Side-chain swaps in a minibinder against an Aspergillus HeLo domain protein

The target is the prion-inhibition and propagation HeLo domain-containing protein from Aspergillus.

Target sequence: MSFGFGVGDFLATLQLADDLKKRFAQAPSGFKAISGDVKSLWALLHDLNDVPAEGLSTTQKMELDIIVQRGREVLLEIEHKLSKYNVLAFASSDWKTKAVRAWSRVKWDPAEVDSMRSRITYCLSLWNLVMGKINQYEQYLLLVSLLLRSNIKSDLLRGDHR

Starting binder sequence: DEKKKLEEELKELAKEFFERYKLVEEQSKKLQELVKKFDAEIKSGDGSGPAPTSPDMNELSKQISQSAKELSENIEKLKVVLSQLKEAEKKQ

Here is the predicted structure of the unmutated complex.
Amino acid sequence: MSFGFGVGDFLATLQLADDLKKRFAQAPSGFKAISGDVKSLWALLHDLNDVPAEGLSTTQKMELDIIVQRGREVLLEIEHKLSKYNVLAFASSDWKTKAVRAWSRVKWDPAEVDSMRSRITYCLSLWNLVMGKINQYEQYLLLVSLLLRSNIKSDLLRGDHR
Amino acid sequence: DEKKKLEEELKELAKEFFERYKLVEEQSKKLQELVKKFDAEIKSGDGSGPAPTSPDMNELSKQISQSAKELSENIEKLKVVLSQLKEAEKKQ
């Protein structure tokens, strides 16, 4: 599962995403949009952990590495801002009271929120690009395999890809 | 003739597959260009430039995901037609 970045850096990014997902799960509805973005980035990073390194092109590996790097950067900025207001993933029996109190103090500049949301969308978009290309190639190989097994002539394959 | 009609359907599905394949490539090129522009704007650090193109990237990303899903659906239809073709050959 290594993609040209250290295993430790990726694991730390997964842990950070896990932590932030837990913190945003306790957020009030006013933070719904960025909370959804963080949850999507969390899901992306966990799906990326399952991508086999074998068969990835150099370009694909580089693109996945960029996703992790940019994802880590935006997650660290979000974590820093939440920690500034002592917003944690509260686990005690009084977690609702603690979360309401902590989140009530959060005062984010809308422009900074928009910037962080755009940076998450960048990661999601690049992920969809990479996975779309992988899926496209896998479906092409499957088509060829099915046509060859059925004794369908290769004329369906000639001239169609240029 | 049932076999002949199934063979024509199979050819049509293959043509549709390659049309959607080309669409995914076109959409991917467009998204890659937007990604490069976005990355360049972030590196500049200049807040006076145009607003990020997040909505355009998000929309195009959804189009790529939908087109990839349609490729998969096309393959499933092709599997069904191939199964039907095998059954028609056995009944002859």

All structures and effects here are computer predictions, and none has been confirmed by experiment.

The first mutant, Q32L/F38Y/I64V/L82I, ranks far lower than the starting binder, which remains the template. In the template, F38 on the binder's first helix rests against target S118, R119 and Y122, and L82 on its second helix meets target L146, while Q32 and I64 only graze the target. The mutant cannot be placed reliably, so no single swap can be blamed.

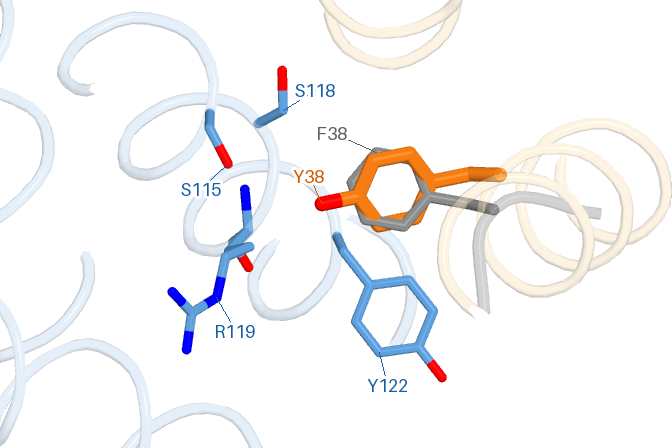
F38Y beside target S115, S118, R119 and Y122, with the old side chain in gray, the new one in orange and target residues in blue. Each close-up shows one of several predicted models, with close polar atoms joined by dashes; the description keeps to bonds found in a majority of the models.

F17E is predicted to weaken binding. The ring of F17, on the first helix, lies against target Q139, Y140 and L143, whereas the glutamate version has no dependable bound structure. A charge is probably costly to bury on this largely nonpolar patch.

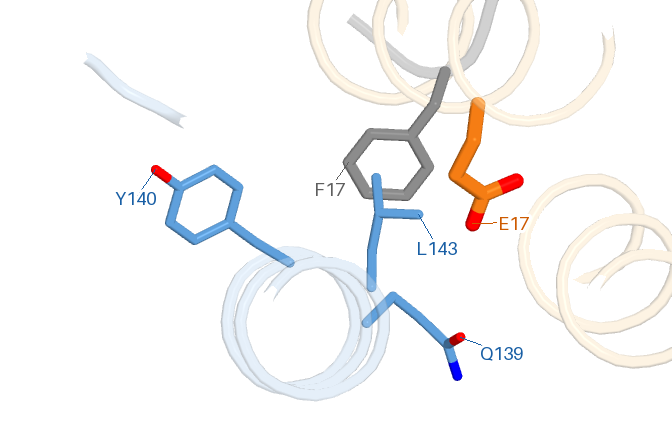
F17E with target Q139, Y140 and L143.

The calculation strongly favors S28Q. Midway along the first helix, serine touches target K133, but the longer glutamine reaches L129. Binder Q32 also settles against L129 and hydrogen-bonds to K133, while M57, L71 and I75 on the second helix each lose a contact. The extra reach may seat the first helix better. This mutant becomes the template.

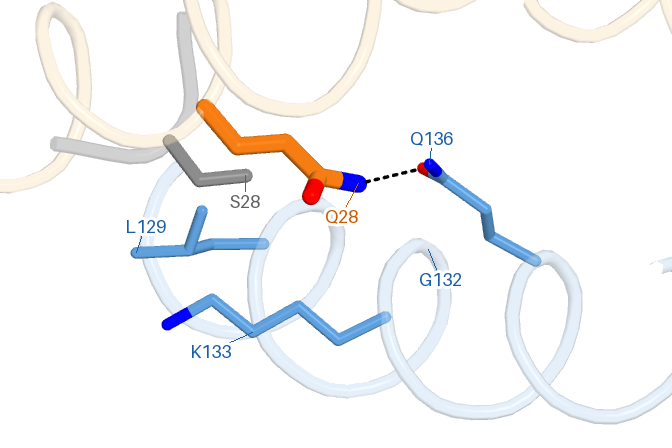
S28Q with target L129, G132, K133 and Q136.

With E25N, the design ranks lower. E25, on the first helix, has no lasting contact, and asparagine adds a hydrogen bond to target Q136. However, the binder shifts, forming some new contacts while losing the bond from its Q32 to target K133 and the packing of its D39 and I75. A new hydrogen bond evidently does not guarantee a better interface.

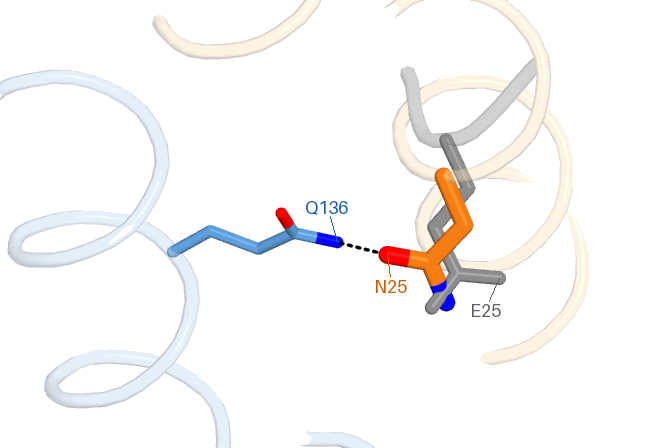
E25N with target Q136.

F17W/Y21L/E25D/L78D is heavily disfavored by the calculation. In the template, binder F17 and Y21 together cover target Q136, Q139, Y140 and L143, and L78 lies against target L143 and L146. No trustworthy complex emerges for the mutant. Putting aspartate against two leucines is a plausible cause, but both aromatic residues change as well.

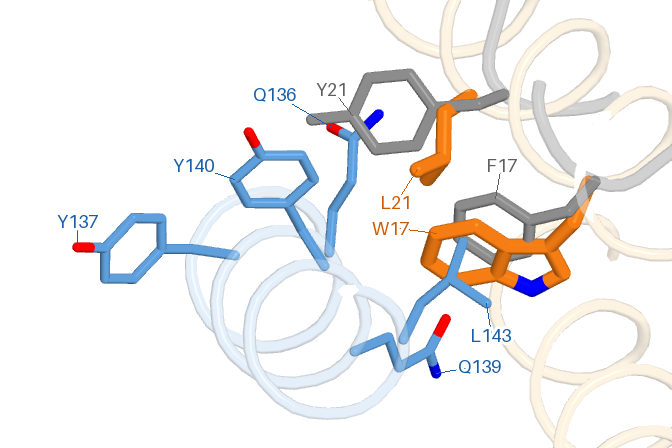
F17W/Y21L with target Q136, Y137, Q139, Y140 and L143.

S61M is predicted to strengthen binding. On the second helix, serine only brushes target S125 and N128, while methionine packs against both and extends to L124. Its long, flexible side chain seems to fill space that serine leaves empty. The swap joins Q28 in the template.

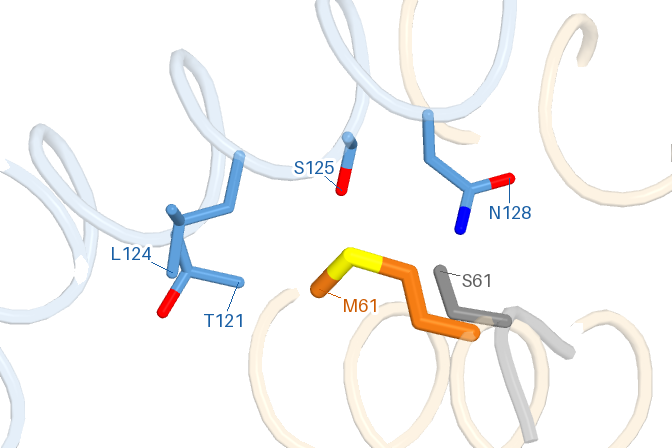
S61M with target T121, L124, S125 and N128.

F17M ranks far lower. Methionine keeps the contact with target L143 but gives up Q139 and Y140. Binder I75 moves from L143 to Q139, L78 also leaves L143, and L10 loses target I152. Together with the glutamate result, this suggests that the site needs a broad, flat ring, and that being nonpolar is not enough.

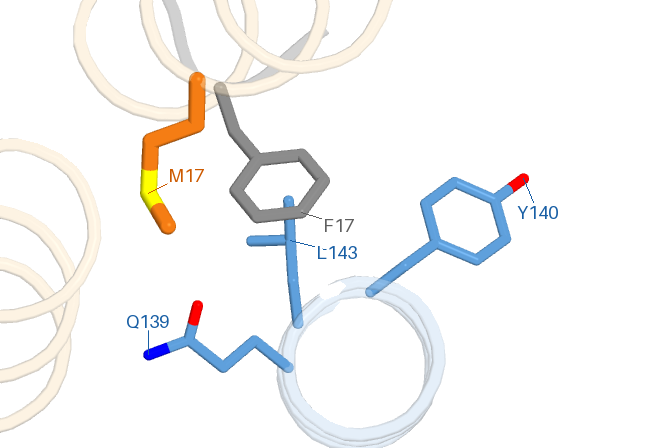
F17M with target Q139, Y140 and L143.

S72N leaves the ranking essentially unchanged. Both serine and asparagine at this second-helix position merely skim target Q139, so there seems little to gain or lose. The template keeps serine.

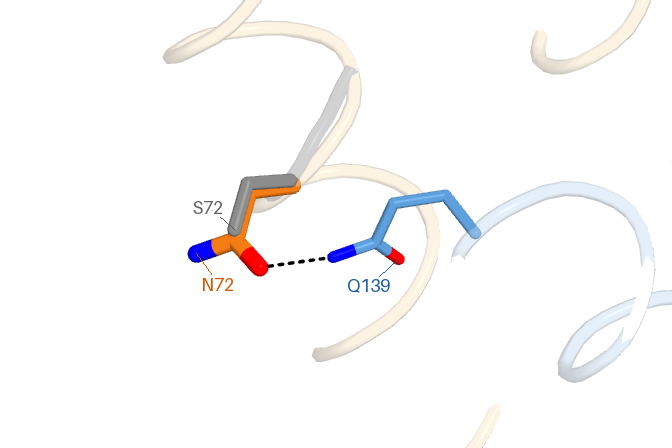
S72N with target Q139.

For L10F/K11I/V24Y/E25N, all on the first helix, the calculation predicts much weaker binding. F10 adds target L146 and S150 to the leucine's contacts with L147 and I152, and I11 packs against I152. Y24 hydrogen-bonds to the backbone of target G132, and N25 to Q136. Meanwhile binder Y21 and Q28 lose the hydrogen bonds they make to Q136 in the template, and Q28 leaves target L129 for N128. The added bulk may displace better contacts, though the swaps cannot be judged separately.

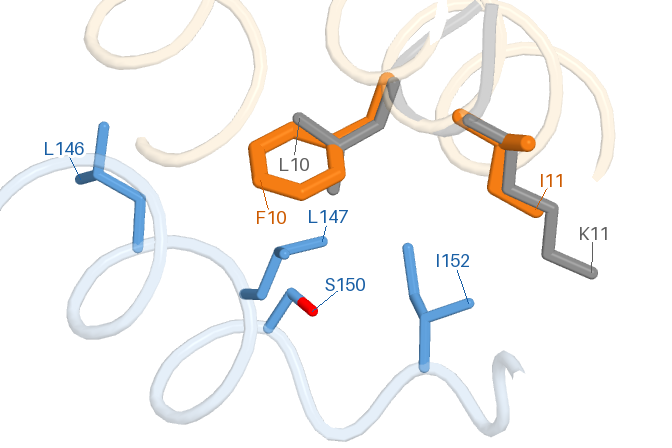
L10F/K11I with target L146, L147, S150 and I152.

M57L is disfavored by the calculation. Both side chains pack against target T121 from the second helix, but nearby binder S54 loses its packing on target S118. Branched leucine may fit less easily than methionine, although the contacts offer only a thin explanation.

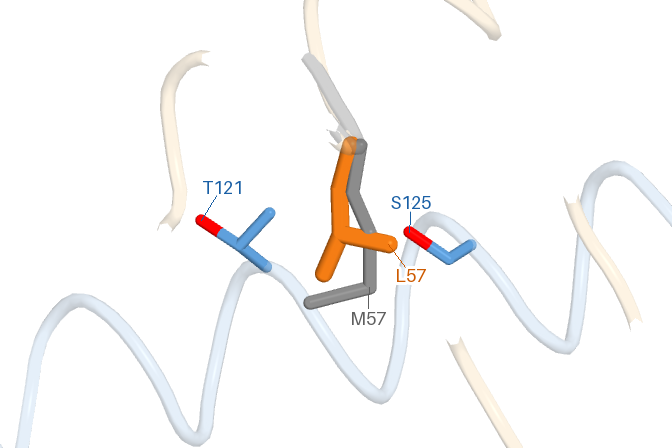
M57L with target T121 and S125.

K15L/Q28D/V35I/L78K falls far below the template in the ranking. K15 has no regular partner, but the other swaps all alter interface residues: Q28 engages target L129 and Q136, V35 touches Y122 and L129, and L78 meets L143 and L146. The mutant's placement is too uncertain to interpret. Charges at binder positions 28 and 78 would face target leucines, which makes both suspects.

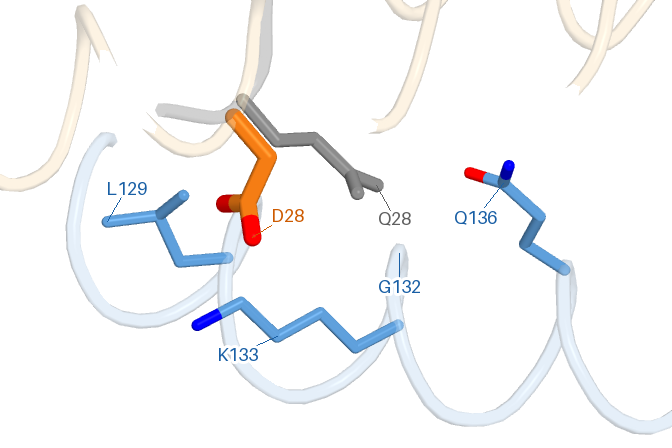
Q28D laid onto the earlier design's pose, with target L129, G132, K133 and Q136.

E25N/K29D/A51N/A68L ranks higher. On the second helix, alanine 68 has no consistent contact in the template, whereas leucine packs against target G132 and Q136. Glycine has no side chain, leaving room for a larger partner. Binder N25 gains a hydrogen bond to Q136 as Q28 loses its own, D29 makes no stable contact, and N51 in the loop grazes target S118 as alanine does. Since E25N alone ranks lower on an earlier template, L68 is the likeliest contributor, but it is never tested alone. All four swaps enter the template.

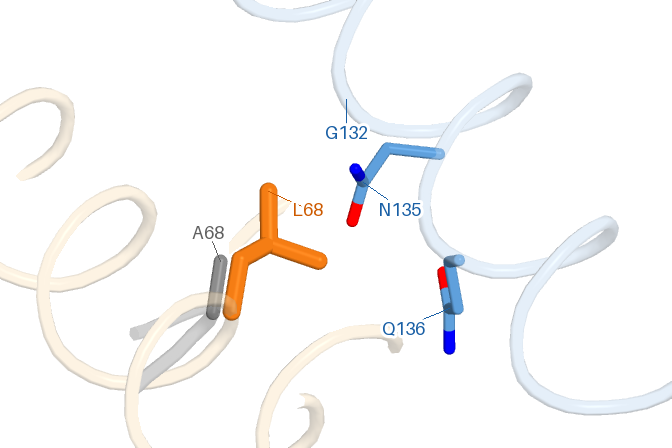
A68L with target G132, N135 and Q136.

The calculation finds little difference between K11N/Q28L/V35Y/D39L and the template, which is retained. N11 meets target D155, L28 extends from L129 to V130 and K133, and Y35 from Y122 to R70 and R119. L39 trades the aspartate's hydrogen bond to target Y122 for packing on R119. The binder shifts, and its F17 and F18 both leave target L143, so gains and losses may cancel.

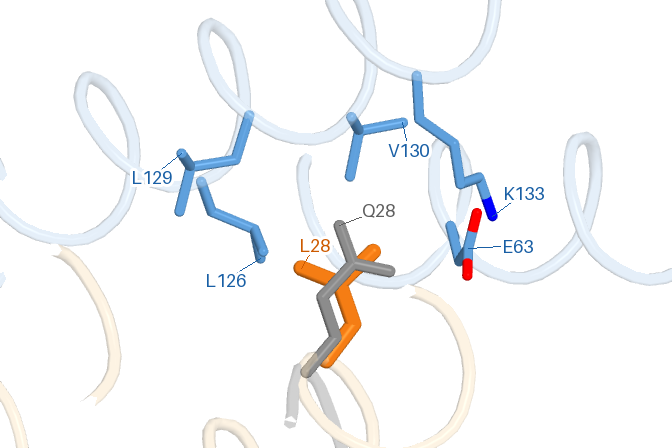
Q28L with the old binder laid onto the new pose, showing target E63, L126, L129, V130 and K133.

A14L is predicted to weaken binding greatly. Alanine, on the first helix, lightly touches target L156, while leucine presses against L143, L147 and L156. That looks like a good nonpolar match, but the binder moves. Farther along the helix, L31 loses target S125 and N128, and F38 loses R119, although Q28 picks up contacts. The larger side chain probably acts as a wedge.

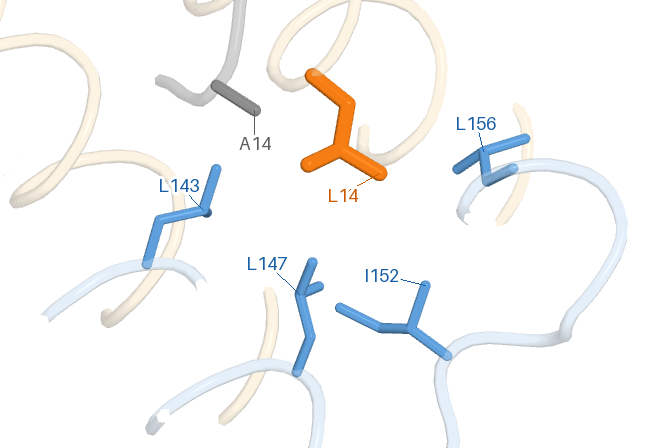
A14L with target L143, L147, I152 and L156.

The calculation strongly disfavors F18K. Phenylalanine packs against target Y140 and L143 alongside binder F17. Lysine instead hydrogen-bonds to the backbone of target D155, L156 and R158 and leans on L156, with the binder in a different pose. These polar contacts apparently cannot replace the ring's packing.

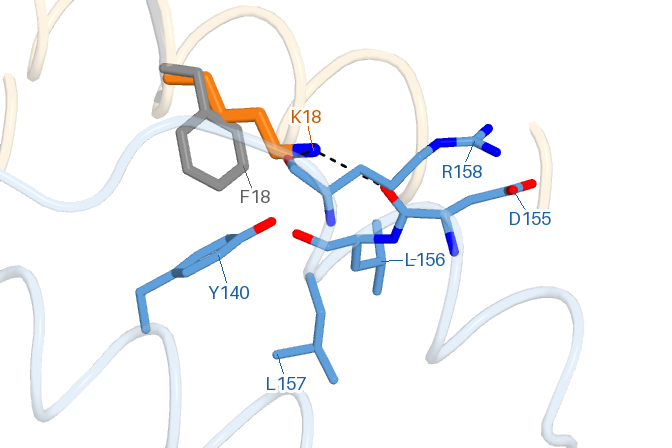
F18K with the old binder laid onto the new pose, showing target Y140, D155, L156, L157 and R158.

F17W/Y21V/Q32E/G49K ranks lower. W17 keeps the phenylalanine's partners and adds a hydrogen bond to target Q139, while E32 exchanges packing on target L129 for a salt bridge with K133. V21 still touches target Q136, but loses Y140 and the backbone hydrogen bond to Q136. In the loop, K49 loses the glycine's light contact with target A111, D114 and S115. Removing the tyrosine ring may outweigh the gains, though no mutant isolates that swap.

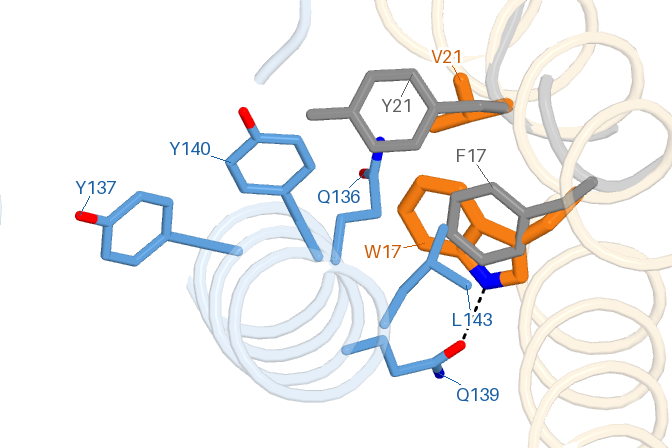
F17W/Y21V with target Q136, Y137, Q139, Y140 and L143.

The best design is therefore the template carrying E25N/S28Q/K29D/A51N/S61M/A68L. It ranks far higher than the starting binder, and its interface is predicted with confidence.

Final binder sequence: DEKKKLEEELKELAKEFFERYKLVNEQQDKLQELVKKFDAEIKSGDGSGPNPTSPDMNELMKQISQSLKELSENIEKLKVVLSQLKEAEKKQ

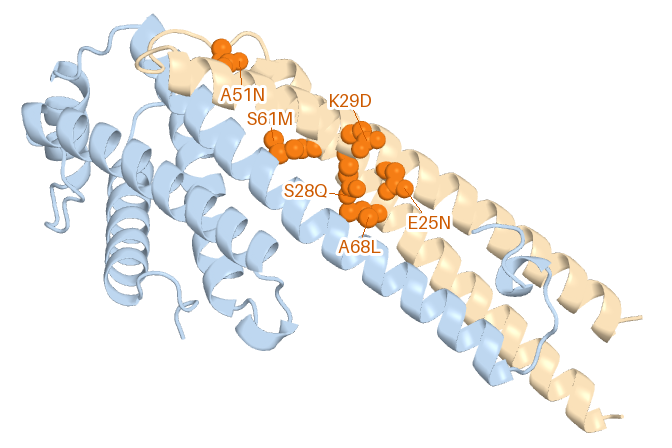
The whole final complex, with the target in pale blue, the binder in pale orange and side chains that differ from the start as orange spheres.

Against this target, the predictions favor aromatic rings at binder positions 17 and 18, covering target Y140 and L143. Y21 extends that cluster to target Q136, although it is only ever changed in combination. Around the cluster, binder L10, I75, L78, L82 and L85 form a nonpolar border against target L142, L143, L146, L147 and I152. At the other end, binder V35, F38 and D39 gather around target Y122.

Between these ends, the predictions favor longer side chains in place of small ones: glutamine at binder position 28 reaching target L129, methionine at 61 against L124, S125 and N128, and probably leucine at 68 over G132. They also prefer methionine to leucine at 57, beside target T121.

The changes to avoid are bulk at binder position 14, loss of the ring at 17 or 18, and, more tentatively, a charge at 78. An added contact counts for little in these predictions when it pulls the rest of the binder out of place.